# Reading an antibody interface with an Erwinia lipoprotein

The starting design is an antibody Fv, set against a putative T6SS immunity periplasmic lipoprotein from Erwinia.

Target: MKKSLFLFMVMMLLSGCGLQDYPVFRYQGEVFVPDDNLVCIKSASNDMLTFYTISSTEDDHKTDLAVGRDIKKQYPDTCIRLVLTPGVEYTMLYILNGVKYRVVFDSNGTINRSP

Starting design: VH: EVQLQESGPSLVKPSQTLSLTCSVTGDSITSNYWSWIRKFPGNKLEYMGYINYDGYTVYHPSLKSRISITRDTSKNQHYLQLSSVTTEDTATYYCANRNLVYWGEGTLVTVSA VL: DIVLTQSPATLSVTPGDSVSLSCRASQSIFFELHWYQQKSHESPRLLIKYAKYRASGIPSRFSGSGSGTDFTLSINSVETEDFGMYFCQQSVNDSYTFGGGTKLEIK

Backbone model:
Amino acid sequence: MKKSLFLFMVMMLLSGCGLQDYPVFRYQGEVFVPDDNLVCIKSASNDMLTFYTISSTEDDHKTDLAVGRDIKKQYPDTCIRLVLTPGVEYTMLYILNGVKYRVVFDSNGTINRSP
Amino acid sequence: EVQLQESGPSLVKPSQTLSLTCSVTGDSITSNYWSWIRKFPGNKLEYMGYINYDGYTVYHPSLKSRISITRDTSKNQHYLQLSSVTTEDTATYYCANRNLVYWGEGTLVTVSA
Amino acid sequence: DIVLTQSPATLSVTPGDSVSLSCRASQSIFFELHWYQQKSHESPRLLIKYAKYRASGIPSRFSGSGSGTDFTLSINSVETEDFGMYFCQQSVNDSYTFGGGTKLEIK
């Protein structure tokens, strides 16, 4: 019961029950991977990055592997150091100019789309 | 390992449509962006455009009126069509992934009467 | 369109020499500059990505540097297999462009 109430409250904070099947971070993000320990968010130079989280399939997205909250960064200062394991799928959620993006990627910088 | 192979006719007449196929093995075409590049005589490389994982395309502005990039996810192939060709479209055509790490072998297409 | 200007057009060297190839962008591309090698009858091969990161399997004698508008590919102690064409390419926008190339040839 407490777990169900908590989940219901989170879904309501994320803009309502009718959108439960769509993540709040619904816009397609764009990242690139210059090296297997660096992932970068690409944007226009005036766009302000204020939030990001990265999680992976290694633990079913239970923990944040990297997080930035209440930050103020602009490209090209939007690279995140994280060792990327081959064969692992990563998800980044980020806020750029107030817009909420989601991107799924791997250690090669391939952007993946789940069915 | 990821491999790309271009196929299609090596000779096309002016005003016809150039049609090429890129066959991808070792990865699903729905997991990446796929590009076409051409190399003219004289070693000039031109990026032609790409198709992303959900079918969205971006084309070089100079080609936008003549180019089409499409895909068939069931065959794991993507395609280039370039209409109204002239002899100036004679080039070696390559398919590649978006970040240009994996390249096909290239196929020479000659446009002549 | 972002123009990439490579110089010199041709570079004649003896194996063992160290060389530098230049690529200059018409506007800032930050660090989004990539270097390719193309030998006769082969496809382009990625050498350096994002100005300074060697691609997988590329020997350490290849290195890249630069940011903004001015970029350099360096080859320390050229080997006989290194002769061929070298191209730079920018990815800062969806209209990717290539430099005109530098031919590295034996003296």

Binder residues are marked VH or VL and numbered sequentially along each chain; unmarked residues are the target's. Every structure and binding verdict here is computed, not measured.

The Fv sits mostly on target loops. VL Phe30 and VL Phe31 cover Tyr75 and Pro76, while VL Tyr50 and VL Tyr53 flank Pro34. Lys42 forms a salt bridge with VL Glu32 and hydrogen bonds with the backbone of VL Ser91 and VL Val92. VH Tyr53 reaches Gln28 and Arg113, and VH Arg98 pairs with Glu30.

Each step mutates the parent, meaning the best design so far.

## Step 1

In a word or two, what does VL E32M/V92I do to binding?

Prediction: Steep decline. The variant cannot be placed reliably. Methionine can supply neither VL Glu32's salt bridge to Lys42 nor its hydrogen bond to Tyr75. That probably matters more than the change at VL 92, which binds through its backbone.

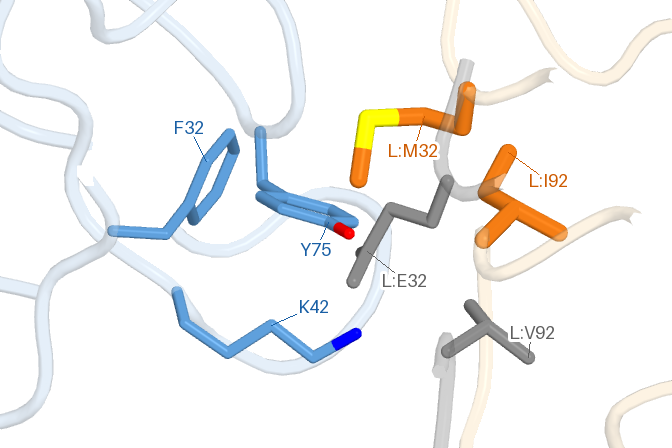
VL E32M/V92I near Phe32, Lys42 and Tyr75, with old side chains gray, new ones orange and target residues blue. Only one of the repeated predictions is pictured each time, with dashes for its possible hydrogen bonds; some don't hold up in repeat predictions, and the text doesn't count them.

## Step 2

How does VL F30K/Y53F/N93L fare against the parent?

Prediction: It fares far worse. No dependable pose emerges. Lysine replaces the ring covering Tyr75 and Pro76 and brings positive charge toward the Lys42 region, a plausible cost. The other mutations remove a hydroxyl near Pro34 and an amide grazing Lys42.

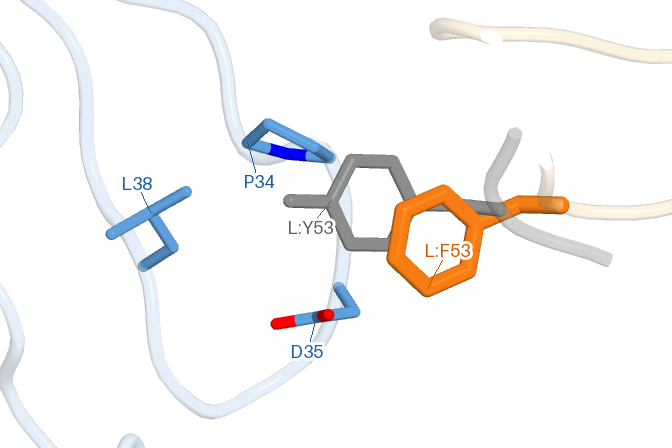
VL Y53F beside Pro34, Asp35 and Leu38.

## Step 3

Is VH S31Q with VL E32Y/N93H favourable for binding?

Prediction: No, unfavourable. Its placement is uncertain. VH Ser31 and VL Asn93 only brush the target, so suspicion falls on VL 32, where a bulky neutral ring replaces the acid paired with Lys42.

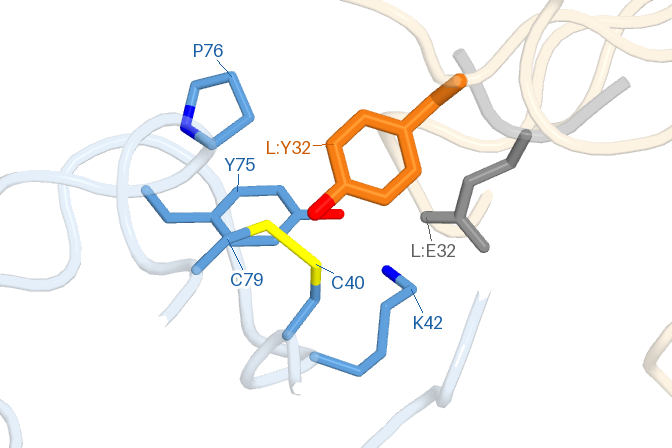
VL E32Y near Lys42, Tyr75 and Pro76.

## Step 4

Briefly, what is the binding consequence of VH S31Y with VL F30Y/Y50F/Y53P?

Prediction: Sharp decline. The model finds no convincing fit. Proline removes a ring from Pro34 and Asp35 and may distort CDR-L2, but hydroxyl changes at VL 30 and VL 50 and added bulk at VH 31 could also contribute.

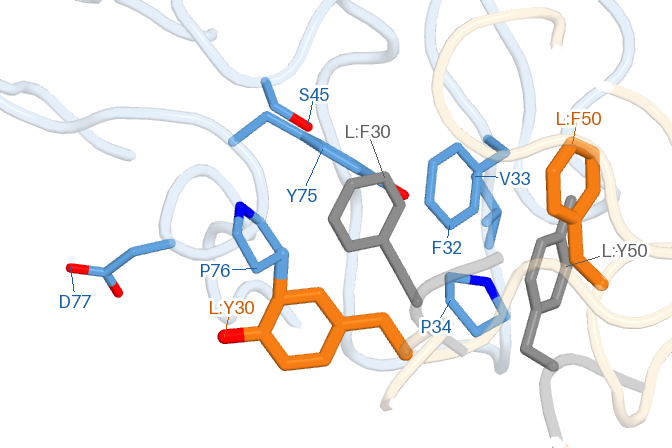
VL Y50F/F30Y near Phe32, Pro34, Tyr75 and Pro76.

## Step 5

How does VH S31R/N32G with VL Y53F/D94S compare with the parent?

Prediction: It fares better. Two CDR-H1 positions that previously skimmed the target now engage it. VH Arg31 forms a salt bridge with Asp106 and lies against Asn112. The backbone of VH Gly32 hydrogen-bonds to Asn112 and to the backbone of Ile111, perhaps because losing the side chain allows a closer approach.

VL Phe53 retains the contacts with Pro34 and Asp35, VL Ser94 stays out of contact, and VH Asp54 gains a salt bridge to Arg113. CDR-H1 is the likeliest source of the gain, though no mutation is isolated. All four carry forward.

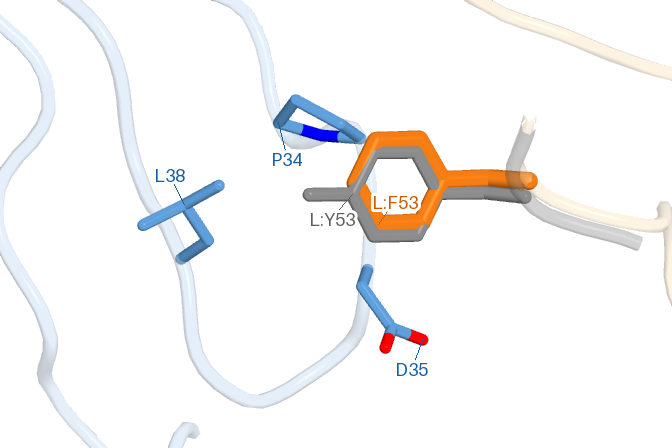
VL Y53F alongside Pro34, Asp35 and Leu38.

## Step 6

Would VH Y33W with VL E32Y/Y50W/F53Y help binding?

Prediction: No, strongly unfavourable. The pose is unresolved. The acid facing Lys42 disappears again, and tryptophans may crowd the places where VH Tyr33 meets Ile111 and VL Tyr50 meets Phe32 and Pro34.

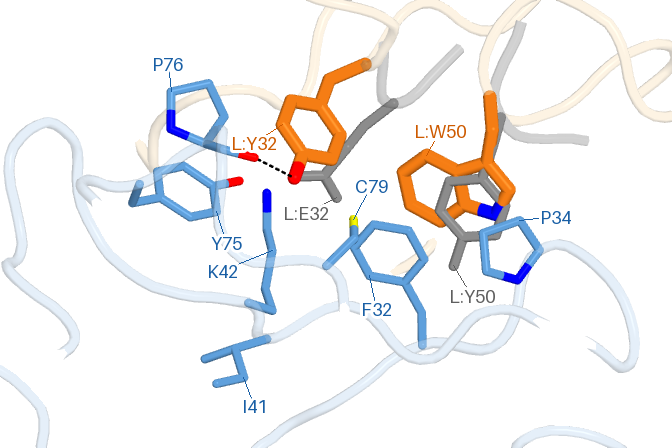
VL E32Y/Y50W near Phe32, Pro34, Lys42 and Tyr75.

## Step 7

How does VH V101P with VL Y96R affect binding?

Prediction: Improvement. Neither position holds a steady target contact before or after, so the effect is presumably indirect, perhaps through CDR3 shape.

VH Arg31 adds contact with Thr110 and a hydrogen bond to Asn112, while VH Gly32 loses its own bond to Asn112. VH Tyr33 trades contact with Ile111 for a hydrogen bond to Glu30. Both mutations join the parent.

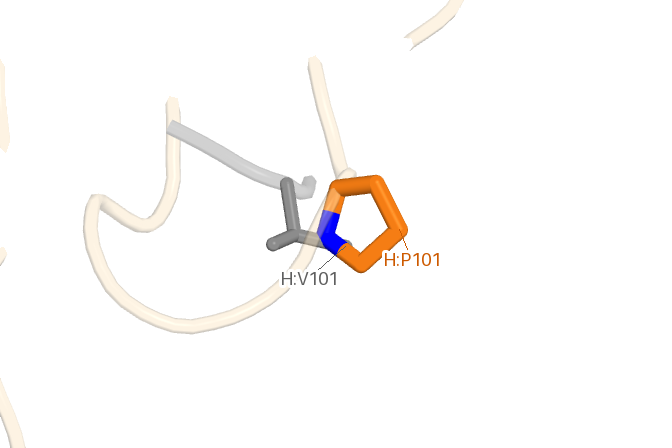
VH V101P, with no target residue close enough to draw.

## Step 8

How does VH R31S/G32N/P101V with VL F53Y fare?

Prediction: It fares much worse. These reversions remove the salt bridge to Asp106 and the backbone bond to Ile111, and VH Asp54 lets go of Arg113. VL Tyr53 still covers Pro34 and Asp35, which points to the VH changes.

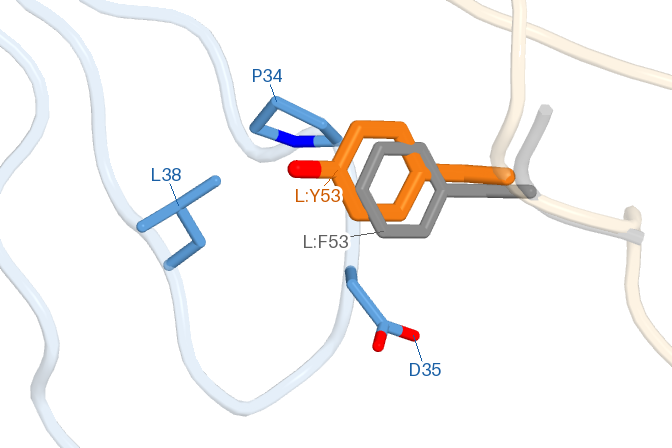
VL F53Y next to Pro34, Asp35 and Leu38.

## Step 9

Is VH Y33H/Y53D with VL K49M a favourable change?

Prediction: No, highly unfavourable. No trustworthy complex results. Aspartate is too short to replace VH Tyr53 across Gln28, Ile111 and Arg113, and histidine may miss VH Tyr33's bond to Glu30. VL Lys49, a framework residue, only grazes Pro34.

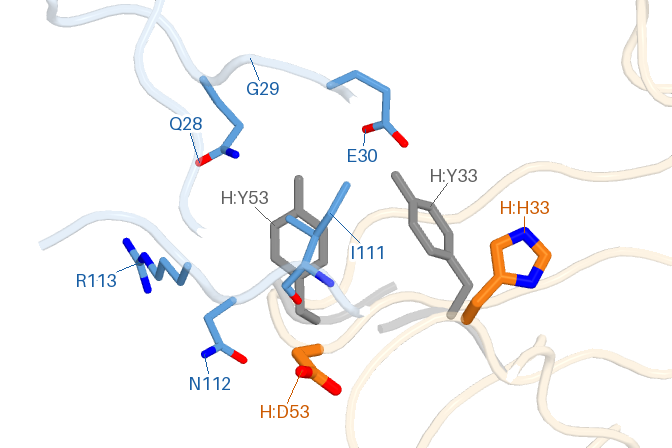
VH Y53D/Y33H laid onto the parent's pose, near Gln28, Glu30, Ile111 and Arg113.

## Step 10

Briefly, what follows for binding from VH D54N/N99D/L100Q with VL F53N?

Prediction: Large decline. VL Asn53 scarcely reaches Pro34 and Asp35, VH Asp99 loosens from Gly109, and VH Asn54 loses the Arg113 salt bridge. VH Tyr33 shifts from Glu30 back to Ile111. VH Gln100 gains a hydrogen bond to the Asn108 backbone, apparently too little to compensate.

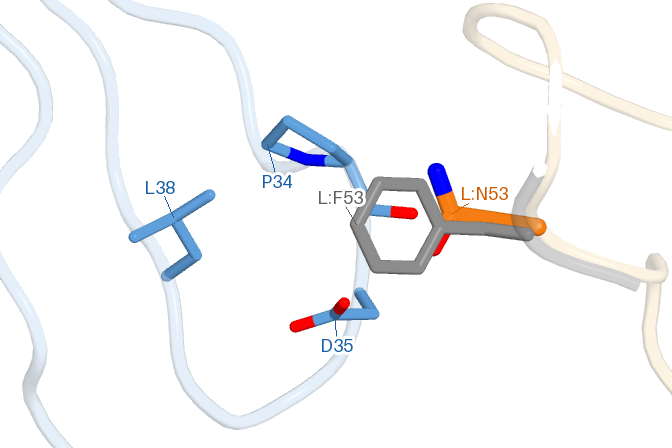
VL F53N beside Pro34, Asp35 and Leu38.

## Step 11

How does VH G32R/Y53D compare with the parent?

Prediction: It fares far worse. VH Arg32 loses glycine's backbone bond to Ile111, and VH Asp53 keeps only a glancing contact with that residue. Although unchanged, VH Arg31 releases Asp106, Thr110 and Asn112, suggesting that its grip depends on how the surrounding loops sit.

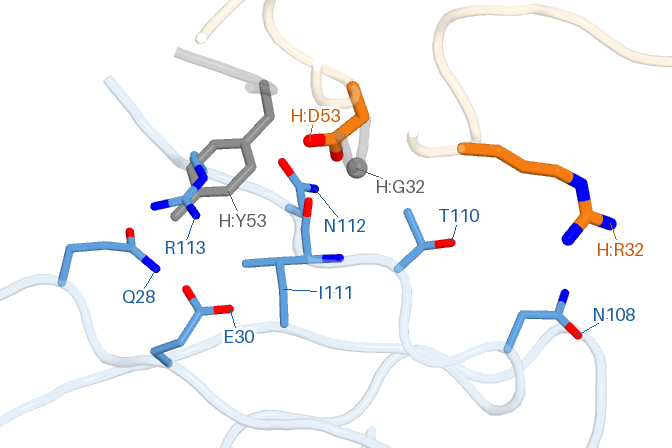
VH Y53D/G32R near Gln28, Thr110, Ile111, Asn112 and Arg113.

## Step 12

Does VL Y50M/V92Q favour binding?

Prediction: No, strongly unfavourable. The variant has no reliable placement. Flexible methionine may poorly replace a flat ring against Phe32 and Pro34. Glutamine could also disturb the backbone at VL 92 that holds Lys42.

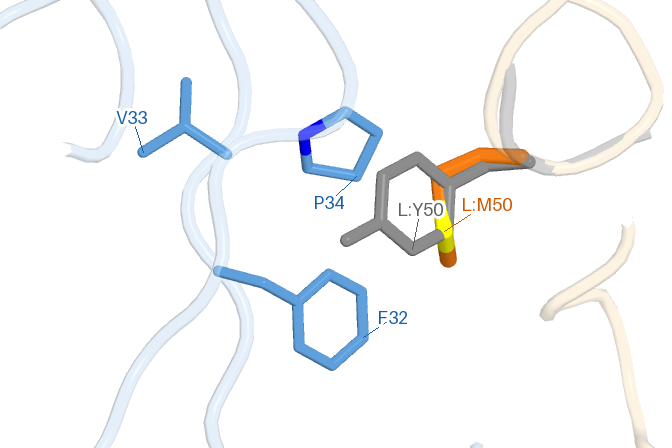
VL Y50M laid onto the parent's pose, near Phe32, Val33 and Pro34.

## Step 13

In short, what does VL F31D/K49V/Y50V/F53Y do to binding?

Prediction: Steep decline. The binding arrangement is uncertain. Both VL rings touching Phe32 are removed, and aspartate puts a charge where VL Phe31 also covers Tyr75 and Pro76. Lost nonpolar contact is a likely explanation.

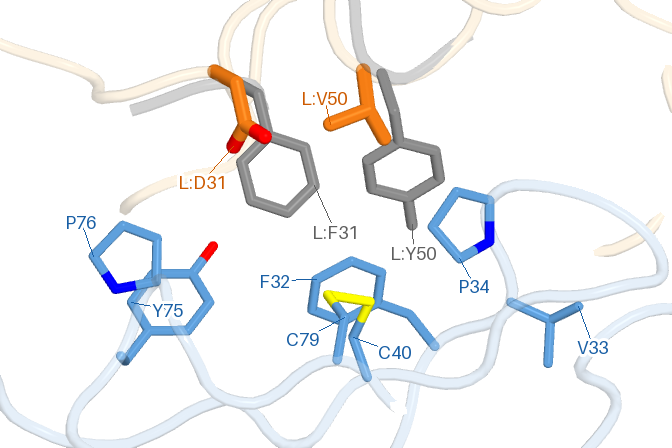
VL F31D/Y50V laid onto the parent's pose, near Phe32, Pro34, Tyr75 and Pro76.

## Step 14

How does VH G32R/L100A with VL E32D/F53V fare?

Prediction: It fares much worse. The model cannot settle on a pose. Aspartate keeps VL Glu32's charge but may not reach both Lys42 and Tyr75. Crowding near Ile111 from VH Arg32, or losing the VL ring at Pro34, could equally be responsible.

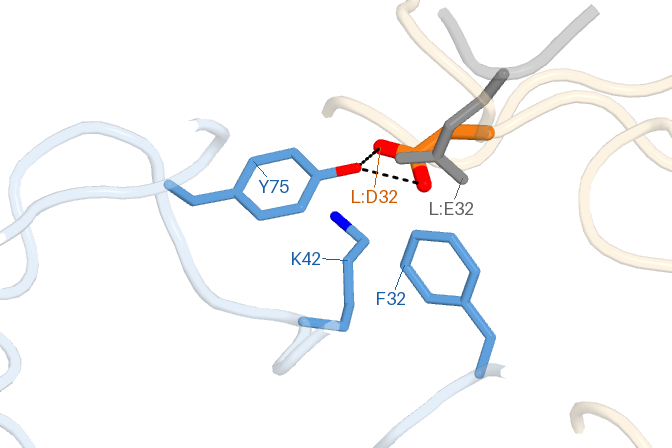
VL E32D near Phe32, Lys42 and Tyr75.

## Step 15

Is VH Y33K/Y53T with VL F53P favourable?

Prediction: No, highly unfavourable. No credible pose remains. Lysine could in principle pair with Glu30, but the variant gives up the rings serving Glu30, the Gln28/Ile111/Arg113 surface and Pro34. Their separate costs are unknown.

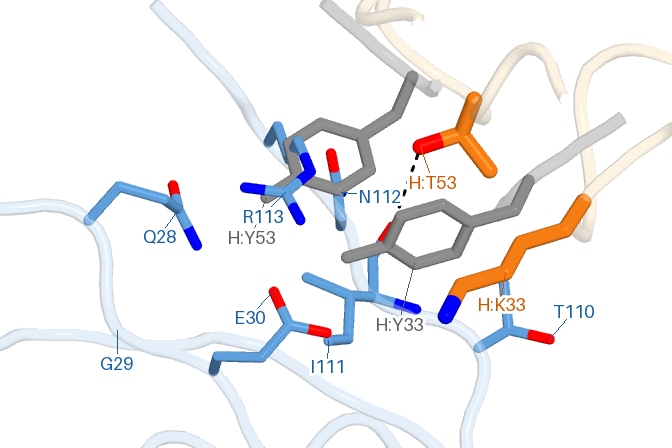
VH Y53T/Y33K near Gln28, Glu30, Ile111 and Arg113.

## Step 16

Briefly, how does VH R31S/G32N with VL F53Y affect binding?

Prediction: Sharp decline. This repeats step 8 but keeps VH Pro101, which does not rescue it. The Asp106 and Ile111 bonds vanish, and VH Tyr33 and VH Arg98 both release Glu30. VL Tyr53 keeps its contacts, again implicating CDR-H1.

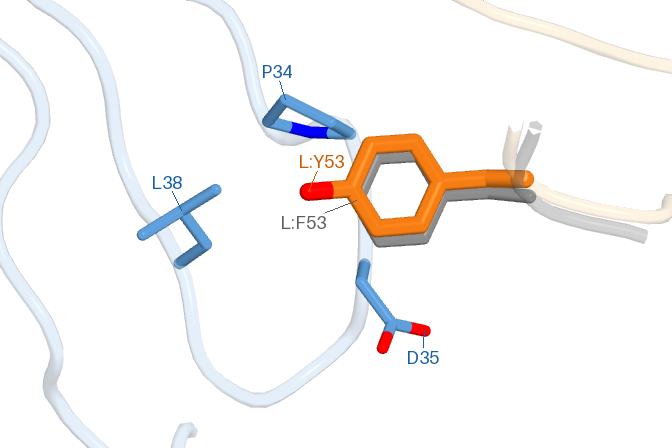
VL F53Y alongside Pro34, Asp35 and Leu38.

## Step 17

How does VH R31T/G32S with VL F30M compare with the parent?

Prediction: It fares far worse. Its position on the target is unclear. Threonine cannot form a salt bridge with Asp106, and even serine may hinder the approach to Ile111. Removing the VL ring from Tyr75 and Pro76 complicates that reading.

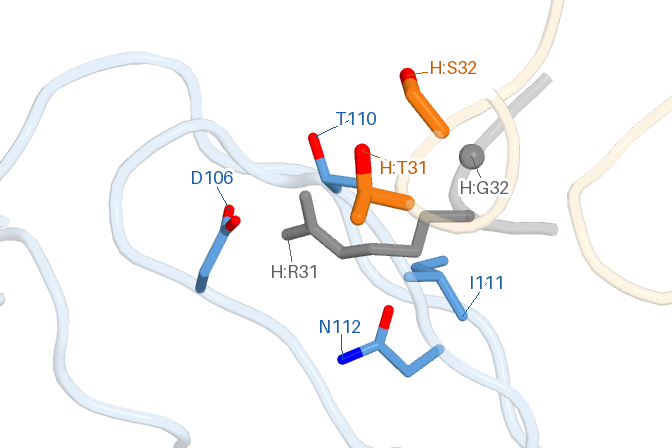
VH R31T/G32S laid onto the parent's pose, near Asp106, Thr110, Ile111 and Asn112.

## Step 18

Is VH D54E/V58F/R98Q a favourable change for binding?

Prediction: Yes, favourable. VH Glu54 gives up the Arg113 salt bridge and just brushes Gln28, VH Gln98 drops the Glu30 salt bridge, and VH Phe58, like the valine, makes no lasting contact. VH Tyr33 settles against Glu30, while VH Arg31 loses its hydrogen bond to Asn112.

These contacts do not explain the gain, but the salt bridges to Arg113 and Glu30 appear dispensable here. All three mutations are kept.

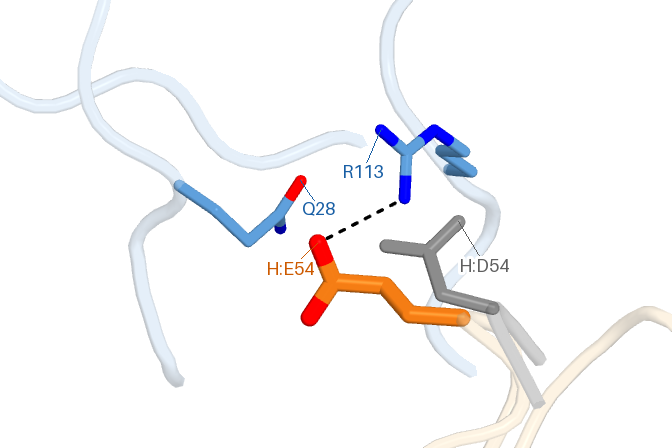
VH D54E near Gln28 and Arg113.

## The resulting design

The best design comes from step 18, carrying VH S31R/N32G/D54E/V58F/R98Q/V101P and VL Y53F/D94S/Y96R. It has a confidently modelled interface and is predicted to bind far better than the start.

Final design: VH: EVQLQESGPSLVKPSQTLSLTCSVTGDSITRGYWSWIRKFPGNKLEYMGYINYEGYTFYHPSLKSRISITRDTSKNQHYLQLSSVTTEDTATYYCANQNLPYWGEGTLVTVSA VL: DIVLTQSPATLSVTPGDSVSLSCRASQSIFFELHWYQQKSHESPRLLIKYAKFRASGIPSRFSGSGSGTDFTLSINSVETEDFGMYFCQQSVNSSRTFGGGTKLEIK

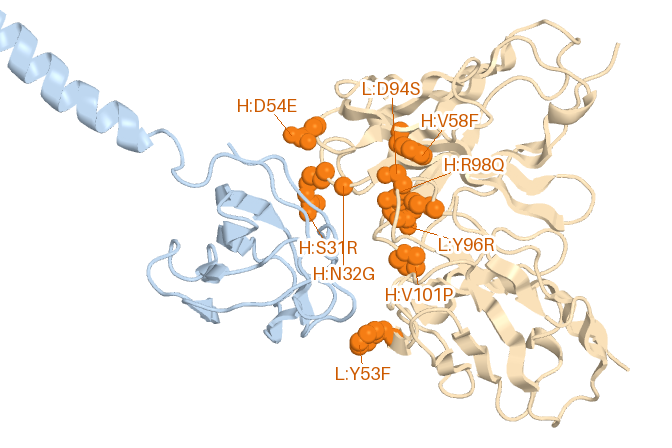
The final complex, with the target pale blue, the binder pale orange and side chains that differ from the start as orange spheres.

## What this target wants

Mutations always come in groups here, so preferences at single positions are inferences.

On VH, the predictions favor a long, positive arginine at 31 for Asp106 and glycine at 32 for backbone pairing with Ile111. They favor tyrosine at VH 33 for Glu30, and at VH 53 to span Gln28, Ile111 and Arg113. VH Asn99 and VH Leu100 complete this side against Gly109, Thr110 and Asn108.

On VL, they favor glutamate at 32 for Lys42 and Tyr75, supported by the backbone of VL 91 and 92 at Lys42. Aromatic rings suit the rest: phenylalanines at VL 30 and 31 over the Phe32/Tyr75/Pro76 patch, with VL Tyr50 and VL Phe53 around Pro34.

Avoid replacing those rings with small, charged or flexible side chains, changing VL Glu32, or adding a side chain at VH 32. The predictions leave more room for change at the margins and just outside the interface, where improved variants can arise even as a salt bridge is lost.